The target was the HicB-like antitoxin of toxin-antitoxin system domain-containing protein, from bacteria.

Target sequence: MKSTNTILHYYAIFDPALEGGYNVVFPSFPGCVTFGRTFEEAKIKAREVLELWIEELLQEGQDVPLYFHHPIVDEIEIKSPQKINDRLCVR

Starting antibody Fv, with the heavy (H:) and light (L:) chains each numbered sequentially: VH: QVQLVQSGAEVKKPGASVKVSCKASGYTLTSGLMNWMRQAPGQGLEWMGWISLASRKTKYADKFQGRVTFTLDTSISTAYMELSRLRSDDTAVYYCARMSLVRPNDQYWGQGTLVTVSS VL: DVVMTQSPLSLPVTLGQPASISCRSSQSFNEILAEALIHWYLQKPGQSPQLLIYKLSKRKSGVPDRFSGSGSGTDFTLKISRVEAEDVGVYYCMQSLNLPLTFGQGTKLEIK

Backbone model:
């Protein structure tokens, strides 16, 4: 794919892994995922996999979101709908 | 029907180079990743790297960095893998495989090319 | 590098009986990563490898429904509900999360 001056923006979610590092997903591209052992490595790998993913979509004439929507990330608090015992585990 | 047809078996001496071709039919080499793997006799599969069919960007496994080169000739729908400074432990069957990131079920493998390195 | 470790390495099975192949990774895959980046291959005698299961549990077109894949975390399983003669070969799991792409050592399935 030829380089262009167009800059594309997408959000990635960096989910800390239990063993350290970050799992990465892209809400705009279901199935486009990666992992880095540090946040900096995860960002590098996220850029790489996203570029390859979009490259393939464009080369095959598939739809690519061409403008960006800003997601809102918030925390929702609830009371447990039933009694919770010690069976729950930390993820 | 998509097929990847690789060049024939080769016998090489240590220190030589080999260039394996992988020709596509029923498919234009324009999207996805052309991967190269090898399989030493009686062993499992080892990934050597890939070349992006669209951009020609390459990734080489660290083990092969500096010794391997992937190229494309799109005019004849052919990918190439060249491995230099051959050693006896480079004896293996070499495979090309086109893989899609977006649709992982889109995979096509060549039939394999035996490269024997012996003095 | 992510190491993929298969068990057993040799699997003799009576025709018509179930078979199960285990694959353990040196890196944990959450459910989303596993469902994207864990795959299974079959290499029949004298042939190149062929994709069997992709994205953990999805069968490639033409693969019979007696094959199923599952797992999470570090443990992944390929099951064959009823082994047929055409199932003979070496099975490999593969992870596509990290470069280098890595395969398990292979499990050779044979009919007793």
């Amino acid at each position: 794919m030829k380089s262009t001056n167009t800059i594309l923006h997408y959000y990635a979610i960096f989910d800390p892994a239990l063993e350290g590092g970050y799992n990465v997903v892209f809400p705009s591209f279901p199935g486009c995922v990666t992992f880095g052992r540090t946040f900096e490595e995860a960002k590098i790998k996220a850029r790489e996999v996203l570029e390859l993913w979009i490259e393939e979509l464009l080369q095959e004439g598939q739809d690519v979101p061409l403008y960006f929507h800003h997601p809102i990330v918030d925390e929702i608090e609830i009371k447990s709908p039933q009694k919770i015992n010690d069976r729950l585990c930390v993820r | 029907q998509v097929q990847l047809v690789q060049s024939g078996a080769e016998v090489k001496k240590p220190g030589a180079s080999v260039k394996v071709s992988c020709k596509a039919s029923g498919y234009t080499l324009t999207s996805g990743l052309m991967n190269w793997m090898r399989q030493a006799p009686g062993q499992g599969l080892e990934w050597m790297g890939w070349i992006s069919l669209a951009s020609r960007k390459t990734k080489y496994a660290d083990k092969f960095q500096g010794r391997v080169t992937f190229t494309l000739d799109t005019s004849i729908s052919t990918a190439y893998m060249e491995l230099s400074r051959l050693r006896s432990d480079d004896t293996a069957v070499y495979y090309c495989a086109r893989m899609s990131l977006v649709r992982p079920n889109d995979q096509y493998w060549g039939q394999g090319t035996l490269v024997t390195v012996s003095s | 590098d992510v190491v993929m470790t298969q068990s057993p390495l040799s699997l003799p099975v009576t025709l018509g009986q179930p078979a199960s192949i285990s694959c353990r990774s040196s890196q944990s895959f959450n459910e989303i990563l596993a469902e994207a980046l864990i795959h299974w291959y079959l290499q029949k005698p004298g042939q190149s490898p062929q994709l069997l299961i992709y994205k953990l549990s999805k069968r490639k077109s033409g693969v019979p429904d007696r094959f199923s894949g599952s797992g999470s975390g570090t443990d992944f399983t390929l099951k064959i509900s009823r082994v047929e003669a055409e199932d003979v070969g070496v099975y490999y799991c593969m992870q596509s999360l990290n470069l280098p792409l890595t395969f398990g050592q292979g499990t050779k399935l044979e009919i007793k």

All structures were computer models, and the binding effects were predicted from them rather than measured.

The first variant, H:S55A + H:L101Y, was predicted to bind worse than the starting design, the initial baseline. In CDR-H2, alanine removed the serine hydroxyl, leaving a backbone hydrogen bond to target E55 (target residues carry no prefix). In CDR-H3, tyrosine kept the leucine's contacts with L52, W53 and E56 and also reached V49. Either the missing hydroxyl or the bulkier ring may have been responsible.

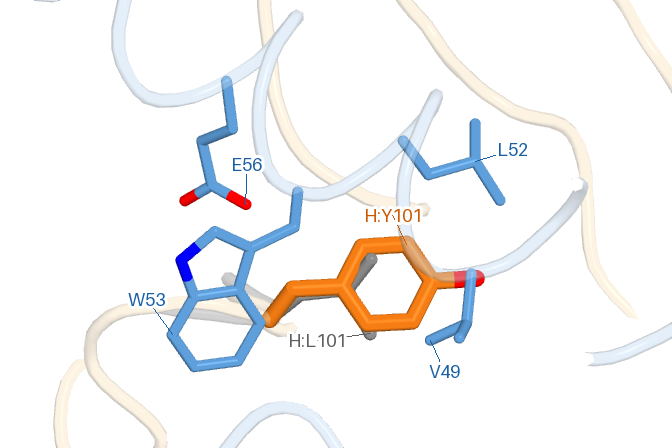
H:L101Y with target V49, L52, W53 and E56; close-ups show the old side chain in gray, the new in orange and target residues in blue. These views use one predicted model apiece and draw its polar contacts as dashes; only those that persist from model to model count as bonds in the text.

Against the target, H:T30Q left predicted binding essentially unchanged. Threonine at this CDR-H1 position only grazed Q59, and the longer glutamine did the same, suggesting that its amide found no useful partner.

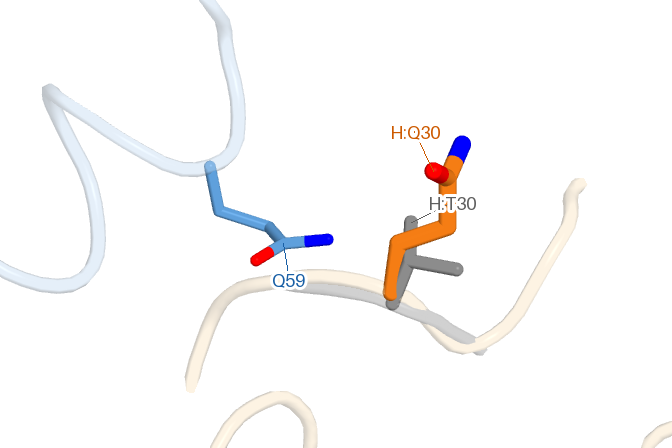
H:T30Q beside target Q59.

For H:R98N + H:V102Y, the computed result was a loss of binding relative to the baseline. Within CDR-H3, the short, neutral asparagine gave up the arginine's salt bridge to E60, while tyrosine lay against W53, E56 and L57 as valine had. H:T30 gained a backbone hydrogen bond to Q59. The lost charge pair was a plausible cause, although it was not tested alone.

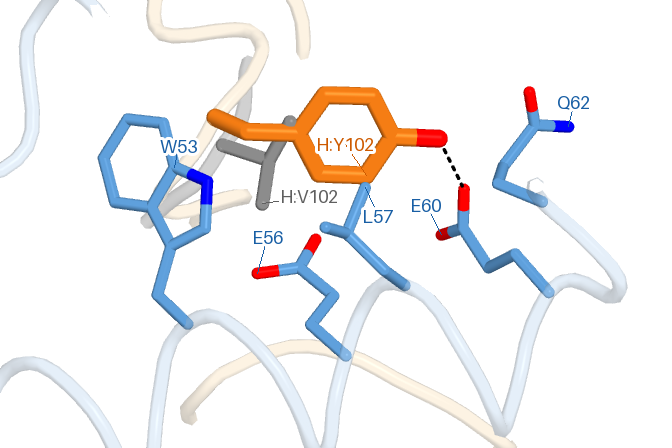
H:V102Y among target W53, E56, L57, E60 and Q62.

Once H:S55W + L:N30L was introduced, modelled binding weakened. Tryptophan traded the serine's hydrogen bond to E55 for packing against M1, E51 and L52, and H:S52 lost its own bond to E55. In CDR-L1, leucine rested against D15, where asparagine had only brushed D15 and N23, and L:L97 gained contact with V33. The added packing apparently could not make up for leaving a carboxylate without its hydroxyl partners.

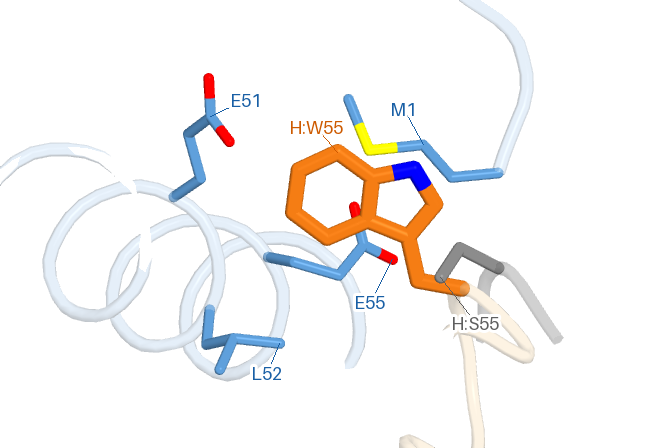
H:S55W with target M1, E51, L52 and E55.

With H:T30S + H:K59R, predicted affinity stayed flat. Serine remained as marginal to Q59 as threonine had been. In CDR-H2, arginine preserved the lysine's salt bridge to E48 and added packing against it, so both changes conserved the existing chemistry.

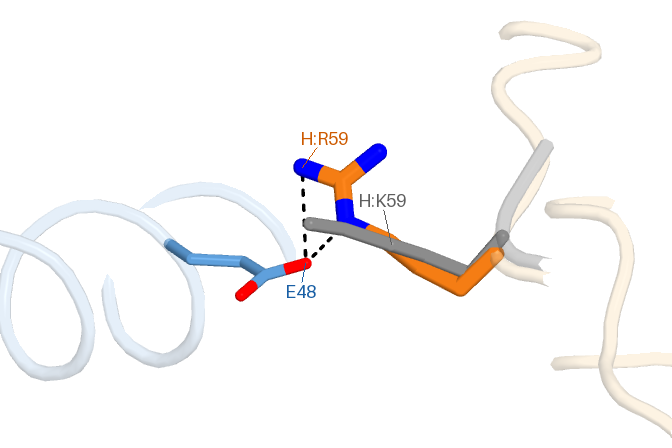
H:K59R beside target E48.

H:M99F + L:N98D was predicted to bind better and became the baseline. In CDR-L3, the asparagine's hydrogen bond to K45 gave way to aspartate salt bridges with R37 and K45, along with packing against F35. Neither methionine nor phenylalanine at the CDR-H3 position contacted the target consistently. An acid suited the basic patch, but phenylalanine might have helped indirectly by supporting its loop, so neither change could take sole credit.

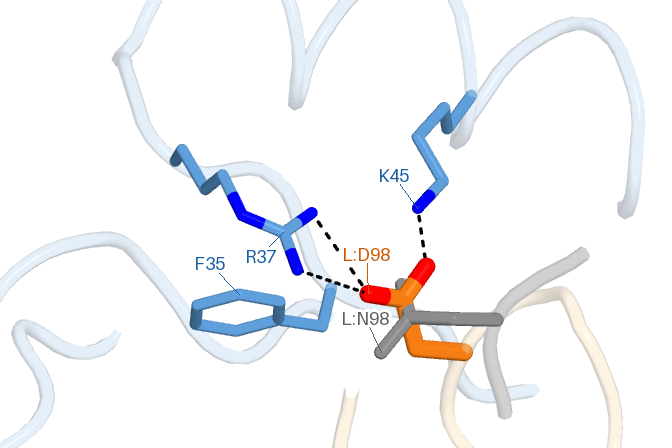
L:N98D with target F35, R37 and K45.

Against the target, L:D98S made for a binder predicted to match the new baseline, and aspartate was retained. Serine kept the F35 contact but formed neither salt bridge. This suggested that the bridges added little net benefit, perhaps because water competes well for charged groups, and cautioned against attributing the preceding gain to them.

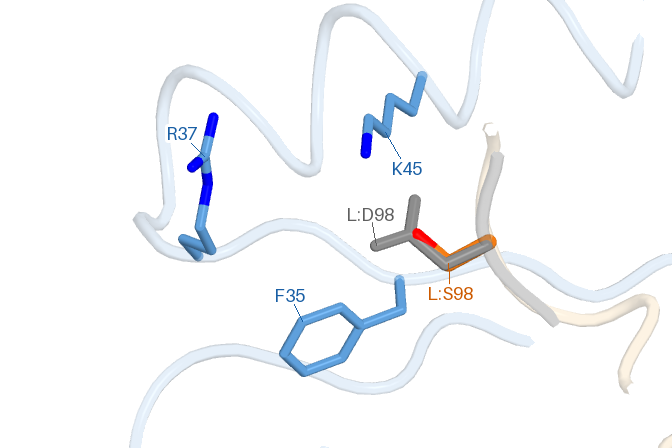
L:D98S with target F35, R37 and K45.

For H:G32I + H:S52D, the result was a large predicted loss of binding. Previously, the CDR-H1 glycine had made slight contact with E56 and the CDR-H2 serine had hydrogen-bonded to E55. The variant could not be placed reliably on the target, so its contacts were unknown. Crowding by isoleucine and repulsion between aspartate and E55 were both possible causes.

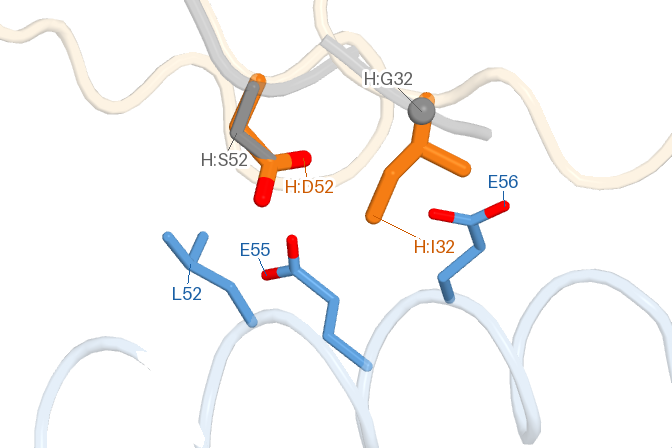
H:G32I + H:S52D laid onto the earlier design's pose, with target L52, E55 and E56.

Once H:V102W + L:L97I was introduced, modelled binding was neither tighter nor weaker. Tryptophan kept the valine's contacts with W53, E56 and L57, reached Q62 and hydrogen-bonded to E60. In CDR-L3, isoleucine lost the leucine's F35 contact but stayed against T34 and added a backbone hydrogen bond to it, while L:I32 gained contact with V25. There appeared to be room for a large ring at H:102, but the pair was not carried forward.

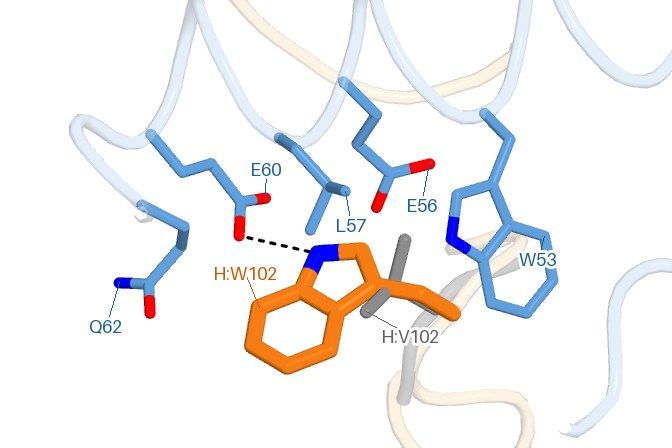
H:V102W among target W53, E56, L57, E60 and Q62.

With H:L101K, computed affinity held level. Lysine retained the packing against L52 and W53 and the backbone bond to E56, and extended to V49. Elsewhere, H:L33 met L52, and L:S28 lost its backbone bond to E19. The lysine's methylene chain probably stood in for leucine on this nonpolar surface.

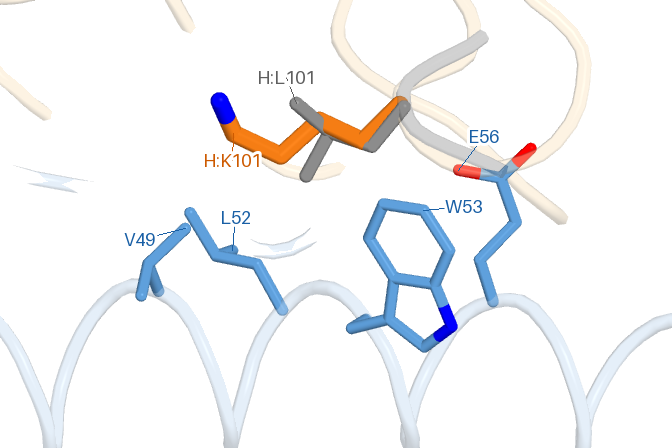
H:L101K with target V49, L52, W53 and E56.

H:K57R was predicted to make no appreciable difference. Lysine and arginine at this CDR-H2 position both formed a salt bridge with E51, suggesting that either cation could serve.

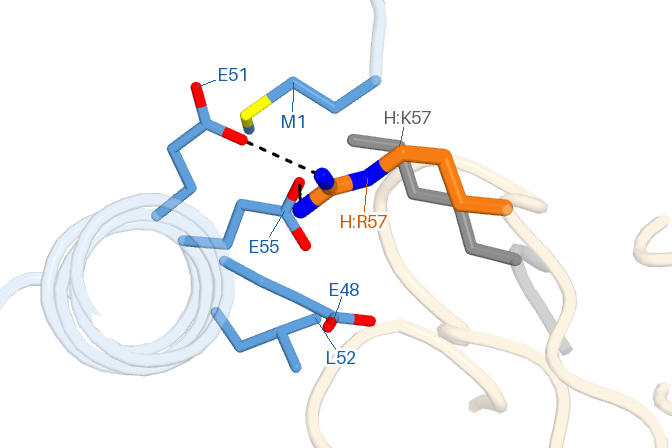
H:K57R with target M1, E48, E51, L52 and E55.

Against the target, H:S52H made for a worse predicted binder. Histidine lay against L52 and E55 but did not reproduce the serine's hydrogen bond to E55, and H:S55 lost its bond to that glutamate too. As a single change, it gave direct support to the inference that a small hydroxyl side chain at H:52 allowed both positions to engage E55.

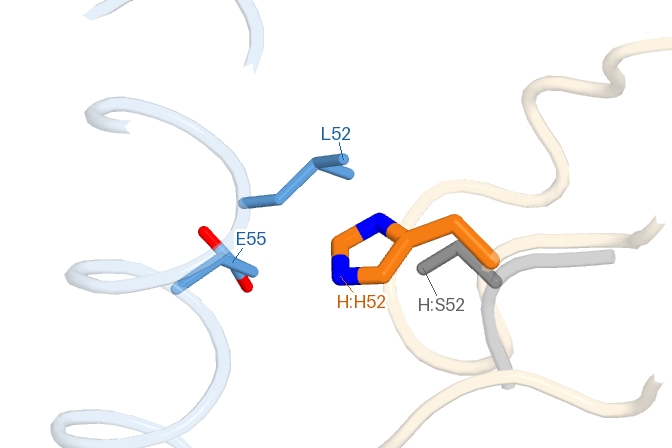
H:S52H beside target L52 and E55.

For H:S100N + L:L97Y, computed binding fell below the baseline. In CDR-H3, asparagine hydrogen-bonded to E60 instead of the serine's partner, E56, and H:V102 also lost its packing against E56. Tyrosine contacted V33 in place of the leucine's T34 and F35. Each larger side chain thus displaced existing interactions, and either could have accounted for the decline.

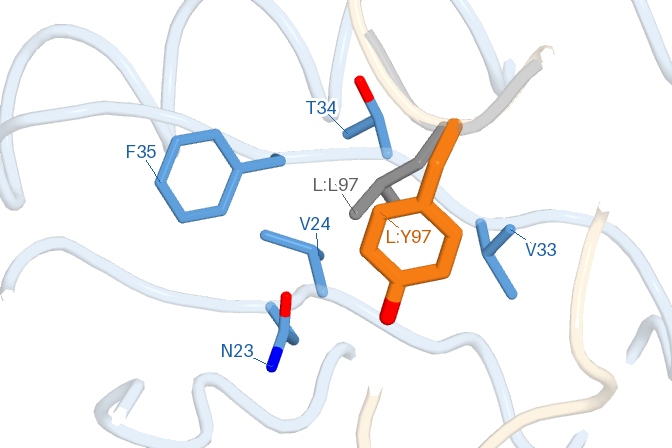
L:L97Y with target N23, V24, V33, T34 and F35.

Once L:Q27S + L:L33F was introduced into CDR-L1, expected binding remained about the same. Serine gave up the glutamine's hydrogen bond to E19 and its packing against F35, keeping only a glancing contact with E19. Phenylalanine spread from the leucine's V25 contact onto I13 and D15 as well, and L:D98 lost its bridge to R37. These gains and losses may have cancelled, or each may have mattered little.

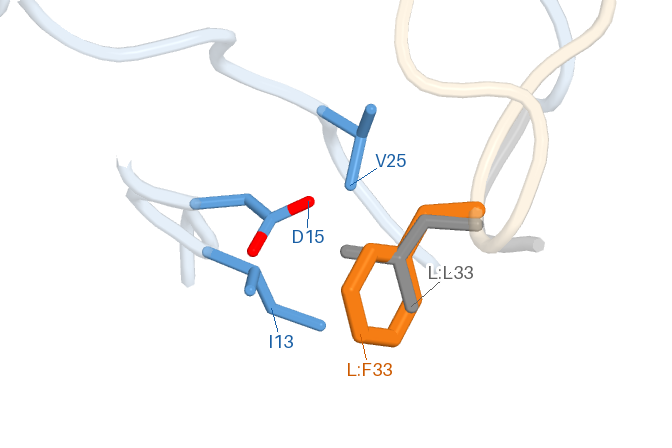
L:L33F with target I13, D15 and V25.

With H:S100D + L:N30R, predicted affinity dropped sharply. Aspartate replaced the serine's hydrogen bond to E56 with a negative charge close to both E56 and E60. Arginine formed a salt bridge with D15, to which L:N30 was hydrogen-bonded in this baseline. H:V102 gained a backbone bond to E56 and L:A34 met V33, while L:D98 lost its bridge to R37. Repulsion among the carboxylates was the most plausible explanation, though the pairing left it unproven.

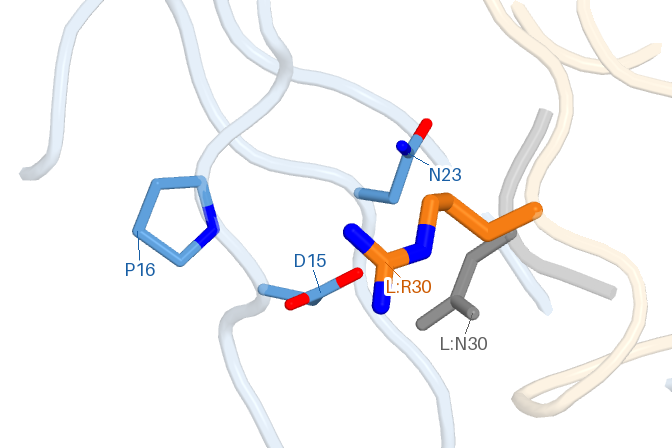
L:N30R with target D15, P16 and N23.

L:L37I was predicted to bind far better and was carried into the baseline. Leucine at this CDR-L1 position had packed against V33, whereas isoleucine scarcely reached it, and L:N30 lost its hydrogen bond to D15. These contacts did not explain the gain. Isoleucine branches closer to the backbone and might have altered how the loop settled, but this remained conjecture.

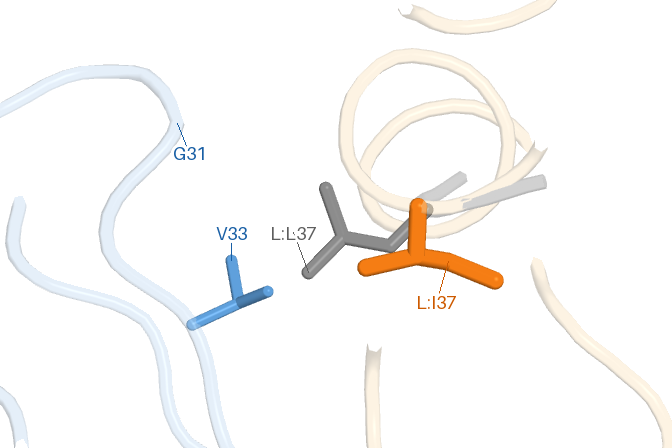
L:L37I beside target G31 and V33.

Against the target, H:S55N + L:L56A made for a much weaker predicted binder than that baseline. Asparagine only brushed E55, the hydrogen bonds from both H:52 and H:55 to it disappeared, and H:K57 lost its salt bridge to E51. Neither residue at L:56, in CDR-L2, held a steady target contact. CDR-L1 gained hydrogen bonds from the L:S28 backbone to N23 and from L:N30 to D15, and L:L33 met V25. Disruption of the CDR-H2 polar network probably outweighed these additions, although an indirect cost of L:L56A could not be excluded.

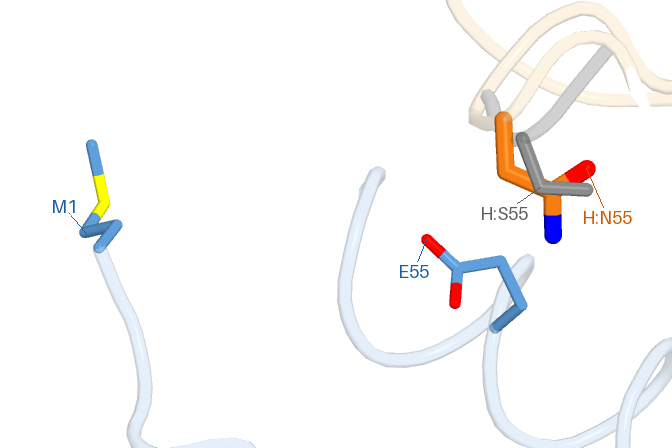
H:S55N with target M1 and E55.

For L:N30Y, the computed result was a loss of binding relative to the baseline. Asparagine had only skimmed D15, and tyrosine found no consistent contact with the target. So small a difference did not readily explain the result, though the ring may have been awkward for the loop to accommodate.

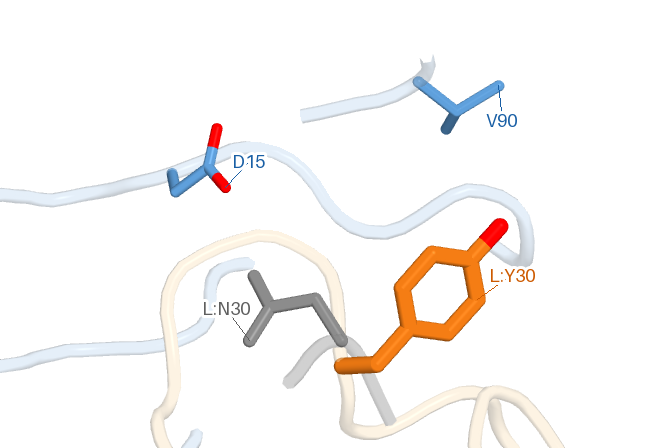
L:N30Y with target D15 and V90.

The best design overall carried H:M99F + L:L37I + L:N98D and was predicted to bind far better than the starting antibody, with a confidently modelled interface.

Final sequence: VH: QVQLVQSGAEVKKPGASVKVSCKASGYTLTSGLMNWMRQAPGQGLEWMGWISLASRKTKYADKFQGRVTFTLDTSISTAYMELSRLRSDDTAVYYCARFSLVRPNDQYWGQGTLVTVSS VL: DVVMTQSPLSLPVTLGQPASISCRSSQSFNEILAEAIIHWYLQKPGQSPQLLIYKLSKRKSGVPDRFSGSGSGTDFTLKISRVEAEDVGVYYCMQSLDLPLTFGQGTKLEIK

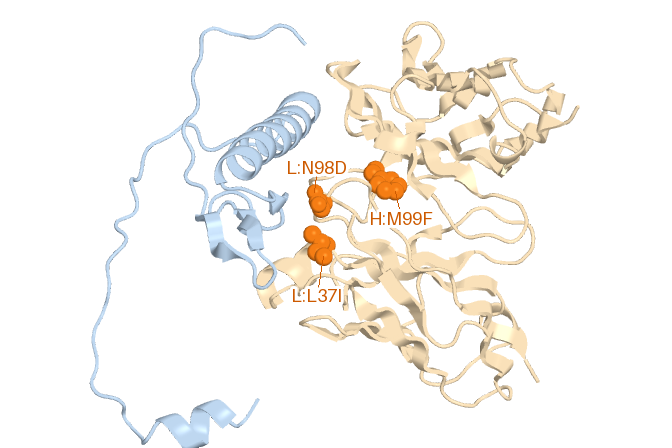
The whole final complex, with the target in pale blue, the binder in pale orange and the side chains that differ from the start as orange spheres.

Taken together, the predictions favored a heavy chain that met the target's acidic helical surface with cations and small hydrogen-bond donors. Lysine or arginine served at H:57 and H:59, opposite E51 and E48, while H:R98 and H:R103 paired with E60. Serines at H:52 and H:55 engaged E55, H:S100 engaged E56, and H:S31 engaged E60. The neighboring nonpolar patch of L52, W53 and L57 called for hydrocarbon surface, supplied by H:L33, H:W50, H:L101 and H:V102, with some apparent latitude in shape at the last two.

On the light chain, the predictions favored isoleucine at L:37, the only change shown to help by itself, in a design that kept L:L33 and L:L97 against the strand running from V33 to F35. Aspartate at L:98, adopted together with H:F99, faced K45, although serine did about as well.

The predictions argued against replacing the serines at H:52, H:55 or H:100, since every variant that did so fared worse, albeit usually alongside a second change. Variants that put an acid beside the target's glutamates were especially poor, and those that removed the charge of H:R98 or replaced L:N30 with a bulkier residue also lost ground. Preserving the polar contacts to the helix was a better guide to predicted binding than adding new contacts with larger side chains.